Client: My target is a beta-lactamase from Nautiliaceae, possibly a single domain of it: MKKLFFIFFIITAVFAQNLYFDAYKNIQKAKRIIKTDPQKADRYFIEAYSYLKQLVNTSIDNNKPSANAFNLLGNMYLKGWGVEKNERKAIELLCGAAQLGNKKAKRTLAKLNVKCDKINFKELKQ

My starting design is a 63-residue minibinder: SPFKLEDDERDMLRQFVQQVAAQDGISEDEAAEYLRQLAKQNPQAKSLLEIIEIYMAIEAANQ

Computed backbone of the complex, before any changes:
């Protein structure tokens, strides 16, 4: 009984980790080719966005918000990668990531001279 | 092109491996192998499988 619950939680976590790395790999692919094949780079970014949207939403619904997903998606909105550029939404996501201890998000916010308000994670759903 | 596992992503995996190890009462090496086998058995976990194998190689090189 306990073992079945643990296996279920592990399998669920494996899928969440896989969504992150699907997005991460697509972002790396896009960045490598953005100057030589910007249309293909944009397709990789759009795929990364779809994976991160799913991960952000499910992580909030499961009450286990993903700091790393918030950071990646926040950077996508900041740069307009696969989504229309949106600095306000980027800052909200980066602030959520920083509140959860994400170091890259803290560094990005420092460069932007942003001081974060307290984040309600339910408001970060995509 | 070869895929680079950056420090933040390596730390993310280490924390996940540590959580599994603690919950099962096994070593981190045993937990990483368990996760590798779970990912290998699931075709929807191909990216995690690739990444976990890179992680395990990096951890082995640092022993």
């Amino acid at each position: 009984m306990k073992k079945l619950f643990f296996i279920f939680f592990i399998i669920t976590a494996v899928f969440a980790q896989n969504l992150y790395f699907d997005a991460y790999k697509n972002i790396q692919k896009a960045k490598r080719i953005i100057k030589t094949d910007p249309q293909k780079a944009d397709r990789y970014f759009i795929e990364a966005y779809s994976y991160l949207k799913q991960l952000v939403n499910t992580s909030i619904d499961n009450n286990k918000p993903s700091a790393n997903a918030f950071n990646l998606l926040g950077n996508m909105y900041l740069k307009g990668w696969g989504v229309e550029k949106n600095e306000r939404k980027a800052i909200e996501l980066l602030c959520g990531a920083a509140q959860l201890g994400n170091k890259k998000a803290k560094r990005t916010l420092a460069k932007l001279n942003v001081k974060c308000d307290k984040i309600n994670f339910k408001e970060l759903k995509q | 092109s070869p895929f680079k596992l950056e420090d933040d992503e390596r730390d993310m995996l280490r924390q996940f491996v540590q959580q599994v190890a603690a919950q099962d009462g096994i070593s981190e090496d045993e937990a990483a192998e368990y996760l590798r086998q779970l990912a290998k058995q699931n075709p929807q976990a191909k990216s995690l499988l690739e990444i976990i194998e890179i992680y395990m190689a990096i951890e082995a090189a640092n022993q």

What is the site like?

Consultant: It is mostly helical. The target offers a hydrophobic stretch around F6, I10 and V14, an aromatic cluster of Y20, F21 and Y24, and positive charges at K25, R32 and K104. Every structure and outcome here is predicted, not measured.

Client: The first trial is K4Q/L5V/L13V/L48I. Binder K4 makes backbone hydrogen bonds to target Y24 and Q28, L5 and L13 contribute little contact, and L48 rests against target V14, Q17, N18 and F21. Is this predicted to improve on the start, our reference until something beats it?

Consultant: No, it is a large step backward, with no reliable pose. Branching near the backbone may spoil the fit at position 48, but the replacements cannot be judged separately.

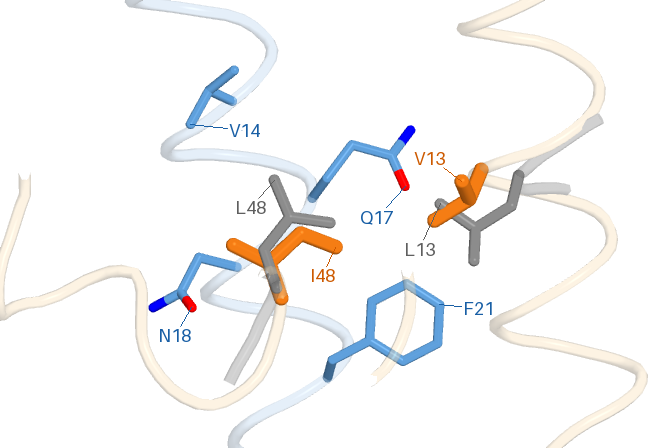
L48I and L13V on the reference pose near target V14, Q17, N18 and F21, with old side chains gray, new ones orange and target residues blue. These views use one predicted model apiece and draw its polar contacts as dashes; the text counts only contacts that most of the models share.

Client: Binder F16 lies against target A13, V14 and Q17. Is F16Q better, worse or the same?

Consultant: Worse, by prediction. Glutamine touches and hydrogen-bonds to target Q17 but loses A13 and V14, which probably prefer a hydrophobic partner. Binder E6 also loses its packing against target Y24.

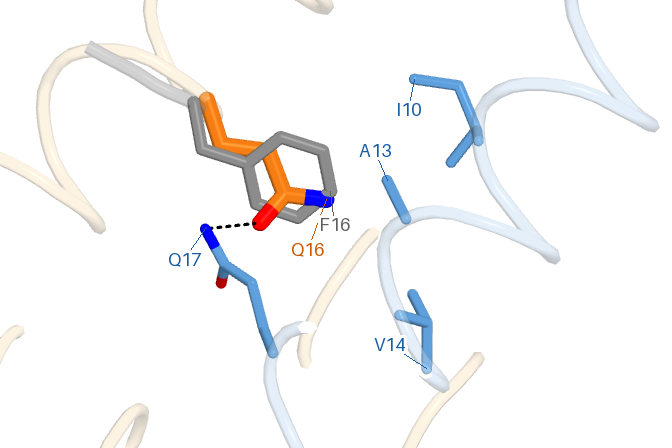
F16Q near target I10, A13, V14 and Q17.

Client: Binder F3 touches target K25 and Q28, M12 target Y20 and N68, and Q44 target F15 and N18. Binder S47 hydrogen-bonds to target N18, D22 and K25. Would F3Y/M12Q/Q44T/S47L be a gain or a loss?

Consultant: A large predicted loss, with no dependable placement. Leucine cannot make serine's side-chain hydrogen bonds, which is one possible cause.

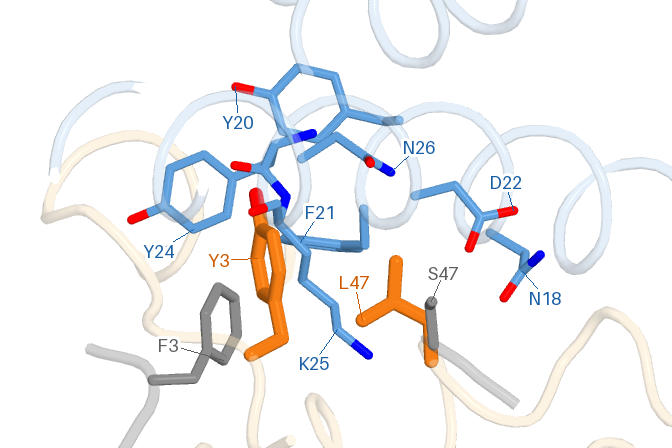
S47L and F3Y on the reference pose near target N18, F21, D22 and K25.

Client: Binder E50 forms a salt bridge with target K25. Is E50Q expected to be an improvement?

Consultant: No, a major setback, leaving the pose uncertain. Glutamine keeps the size but removes the charge, so the salt bridge probably matters.

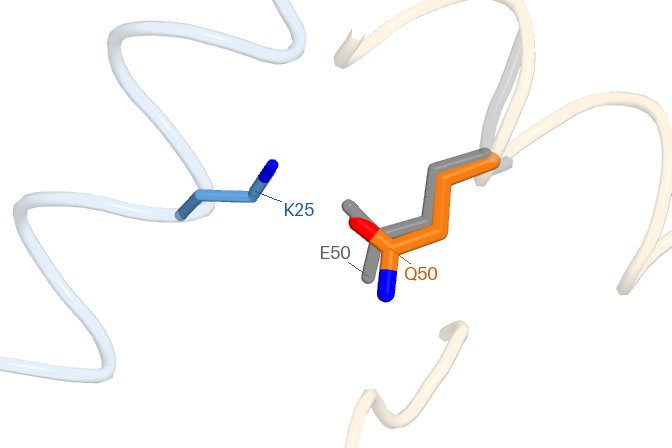
E50Q on the reference pose near target K25.

Client: Binder S1 touches target R32. How does S1W compare with the reference?

Consultant: About the same in the model. Tryptophan also touches target R32, while binder E6 loses a hydrogen bond to target Y24. Bulk at this terminus seems to add little.

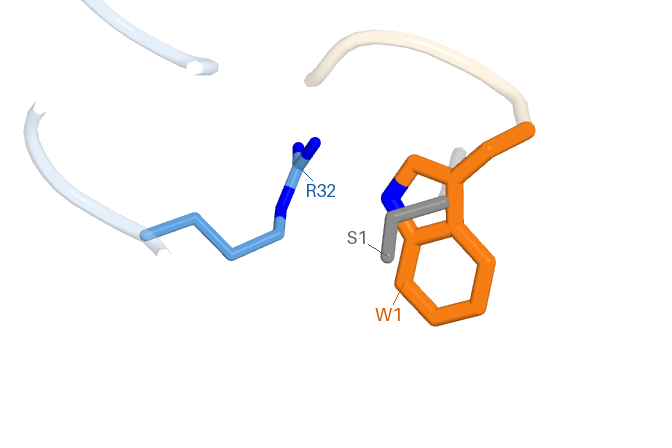
S1W near target R32.

Client: Binder Q44 contacts target F15 and N18, whereas L5, L13 and K46 have little or no contact. Is L5I/L13A/Q44I/K46R a gain or a loss?

Consultant: A heavy predicted loss, without a convincing complex. Shrinking binder L13 or making position 44 hydrophobic might disturb the fold, though neither change is isolated.

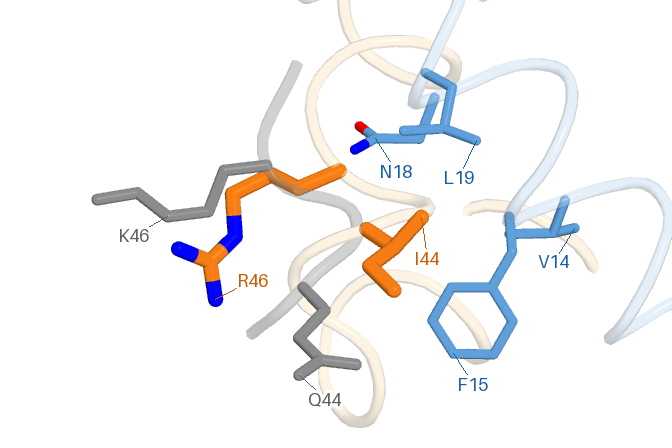
Q44I and K46R on the reference pose near target V14, F15 and N18.

Client: Binder E9 hydrogen-bonds to target Y20 and nestles against Y20, F21 and Y24. Does E9Y improve predicted binding?

Consultant: No, it falls far behind, and its placement is unresolved. Another ring may crowd the aromatic cluster, and the lost charge may also count.

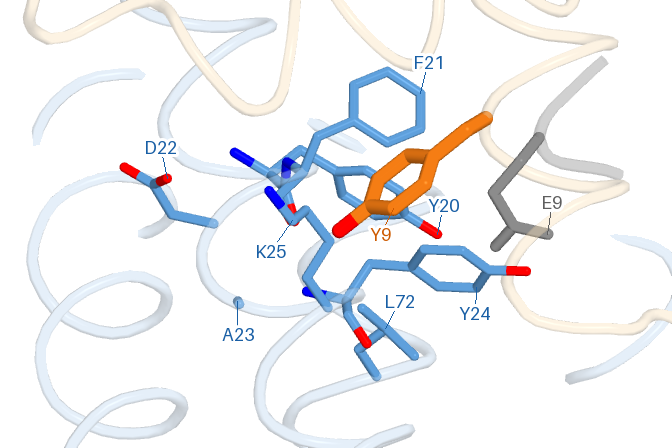
E9Y on the reference pose near target Y20, F21 and Y24.

Client: Binder D24 touches target F6. Is D24K better, worse or the same?

Consultant: Better in the prediction, so D24K joins the reference. Lysine still touches target F6. Its longer hydrocarbon stem may suit the ring, but the contacts alone do not explain the gain.

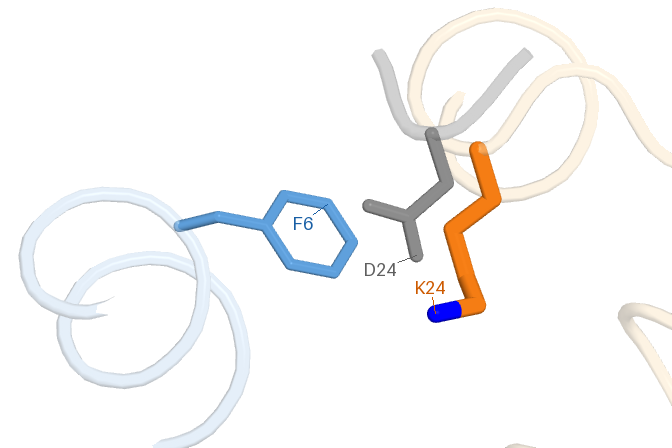
D24K near target F6.

Client: Binder E6 hydrogen-bonds to target Y24, while P2, L5 and Q19 only graze the target. Would P2S/L5F/E6D/Q19M be a gain or a loss?

Consultant: A large computed loss, with no trustworthy pose. The changes in the binder's opening loop might reshape it, but no single cause emerges.

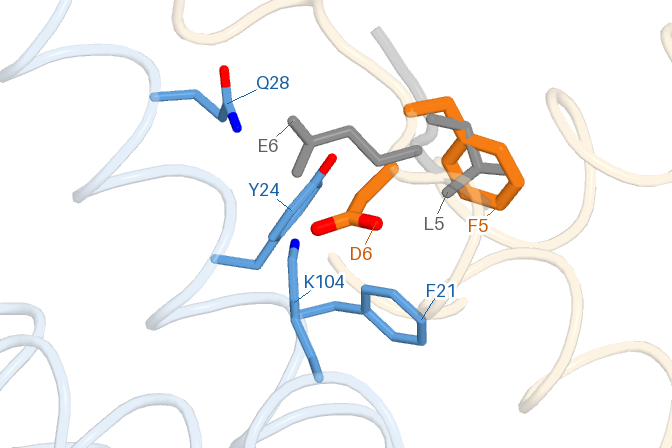
E6D and L5F on the reference pose near target F21, Y24 and K104.

Client: Binder K24 touches target F6, E50 pairs with target K25, and L5 and Q19 are peripheral. Is L5I/Q19Y/K24W/E50N a predicted improvement?

Consultant: No, a long step backward, with no clear docking. Removing the charge at binder position 50 could suffice, as E50Q suggests.

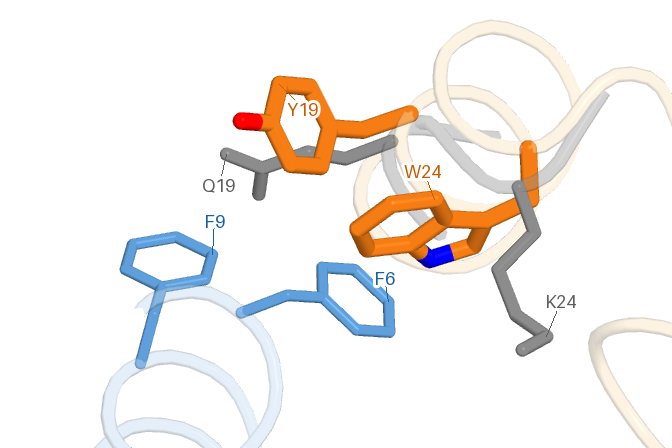
K24W and Q19Y on the reference pose near target F6 and F9.

Client: Binder D8 forms a salt bridge with target K104. Is D8Q better, worse or the same?

Consultant: Far worse in the model, which cannot place it reliably. The target's lysine probably favors an acid here, although glutamine's extra length could also hurt.

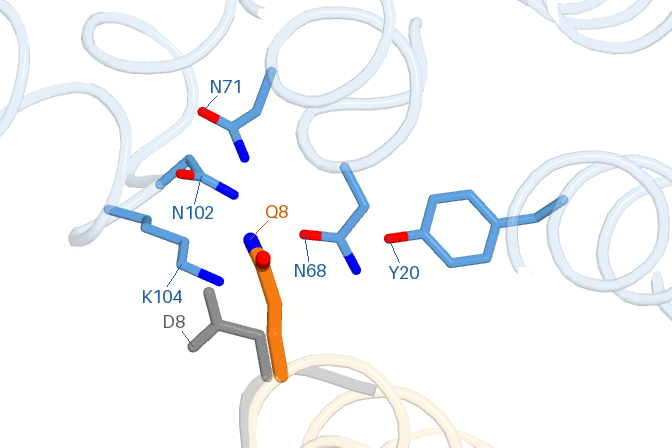
D8Q on the reference pose near target N68 and K104.

Client: Binder E9 meets the target's aromatic cluster, Q23 touches target F6, and S47 and E50 both engage target K25. Is E9F/Q23L/S47Y/E50W a gain or a loss?

Consultant: A large predicted loss, with the pose in doubt. Bulky rings likely disrupt the polar contacts, consistent with E9Y and E50Q.

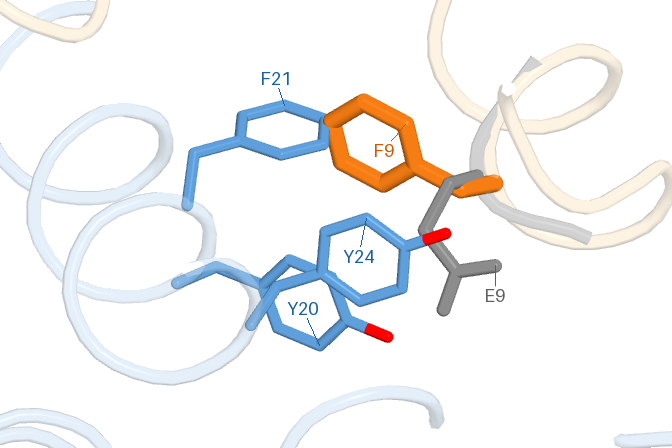
E9F on the reference pose near target Y20, F21 and Y24.

Client: Binder A45 just brushes target V14 and N18. Is A45N expected to improve on the reference?

Consultant: No, it is far worse, with no settled pose. Such light contacts do not explain this; perhaps the loop has room only for a small residue.

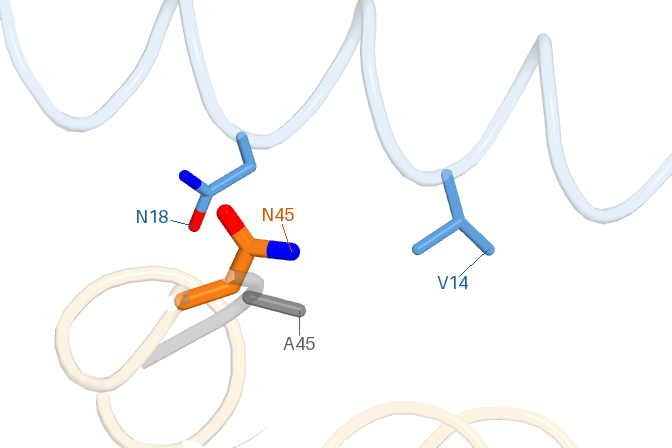
A45N on the reference pose near target V14 and N18.

Client: Binder K4 has a backbone hydrogen bond to target Y24, Q19 skims target F9, and D8 and E50 pair with target K104 and K25. How does K4Y/D8N/Q19N/E50Q compare?

Consultant: Far worse by prediction, and not reliably docked. Losing both salt bridges is a plausible reason.

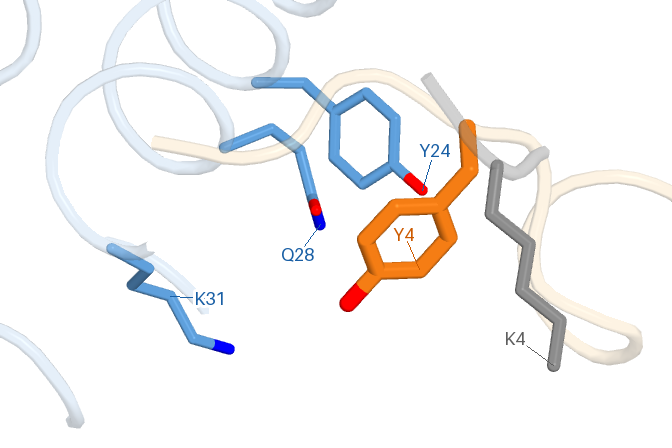
K4Y on the reference pose near target Y24, Q28 and K31.

Client: Binder Q23 touches target F6, K46 grazes target N18, S47 hydrogen-bonds to target N18, D22 and K25, and I51 meets target F21. Would Q23M/K46T/S47D/I51Y be a gain or a loss?

Consultant: A steep predicted loss, with no credible pose. Aspartate at binder position 47 may repel target D22, though the other replacements could contribute.

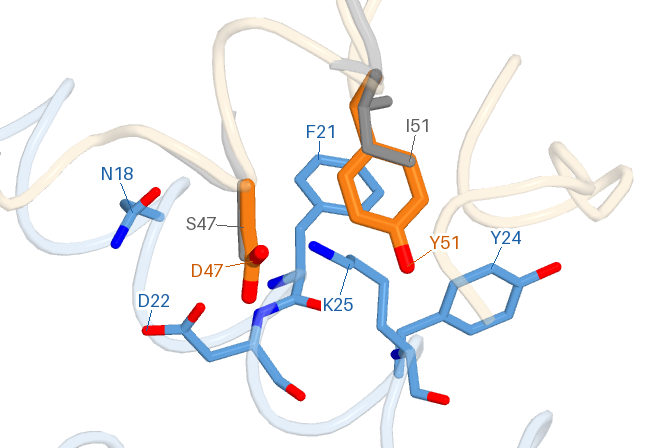
S47D and I51Y on the reference pose near target F21, D22 and K25.

Client: Binder Q23 rests on target F6. Is Q23S a predicted improvement?

Consultant: No, roughly equal. Serine keeps that contact, so a long side chain seems unnecessary.

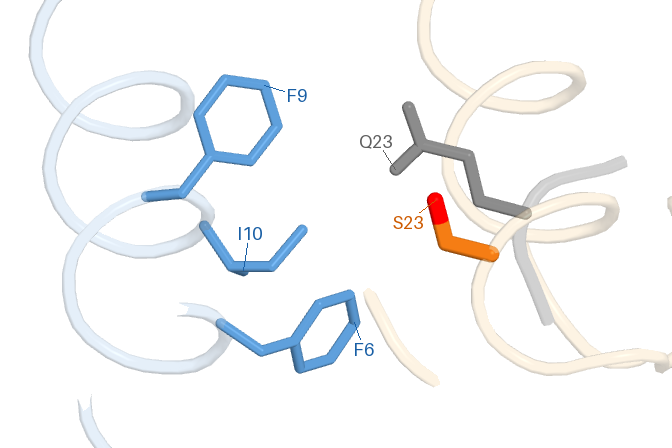
Q23S near target F6, F9 and I10.

Client: In the reference, binder S1 has no steady contact, E6 hydrogen-bonds to target Y24, Y34 hardly reaches target F6 and I10, and I51 touches target F21. Is S1A/E6D/Y34W/I51F better, worse or the same?

Consultant: Better by prediction, and it becomes the reference. Binder A1 makes a backbone hydrogen bond to target R32, and D6 keeps the bonds to target Y24 while adding a salt bridge with target K104. Binder W34 covers target F6 and I10, and F51 spans target F21, Y24 and K25.

Elsewhere, binder L5 settles against target F21, D8 gains hydrogen bonds to target N68 and K104, and F16 loses target V14. Broader rings and the new charge pair probably help, but none earns the credit alone, and E6D also appears in a far worse combination.

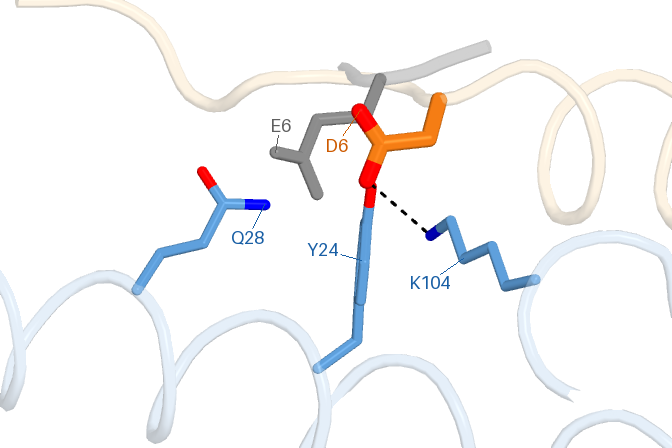
E6D near target Y24, Q28 and K104.

Client: Which design is best overall?

Consultant: S1A/E6D/D24K/Y34W/I51F ranks far above the start in predicted binding, with a confidently modelled interface: APFKLDDDERDMLRQFVQQVAAQKGISEDEAAEWLRQLAKQNPQAKSLLEFIEIYMAIEAANQ

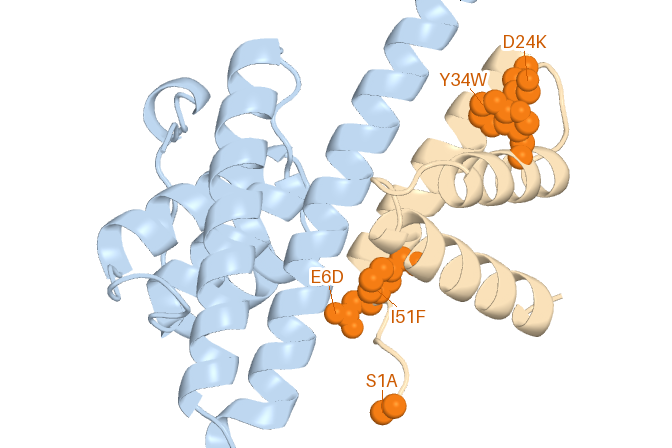
The whole final complex, with the target pale blue, the binder pale orange and side chains that differ from the start as orange spheres.

Client: What does this target want from a binder?

Consultant: The predictions favor acids at binder positions 8, 9 and 50, near target K104, Y20 and K25 respectively. In the best design, binder D6 and E9 make the salt bridges with target K104, while D8 bonds to its backbone. The target's hydrophobic stretch favors phenylalanine over glutamine at binder position 16, and lysine over aspartate at 24.

With support only from combinations, the predictions also favor aromatic W34 and F51, small polar S47 and hydrophobic L48 on the binder. Its positions 1 and 23 tolerate some change. Avoid neutralizing the interface acids, placing a ring at position 9, or swapping the small A45 for a larger polar residue.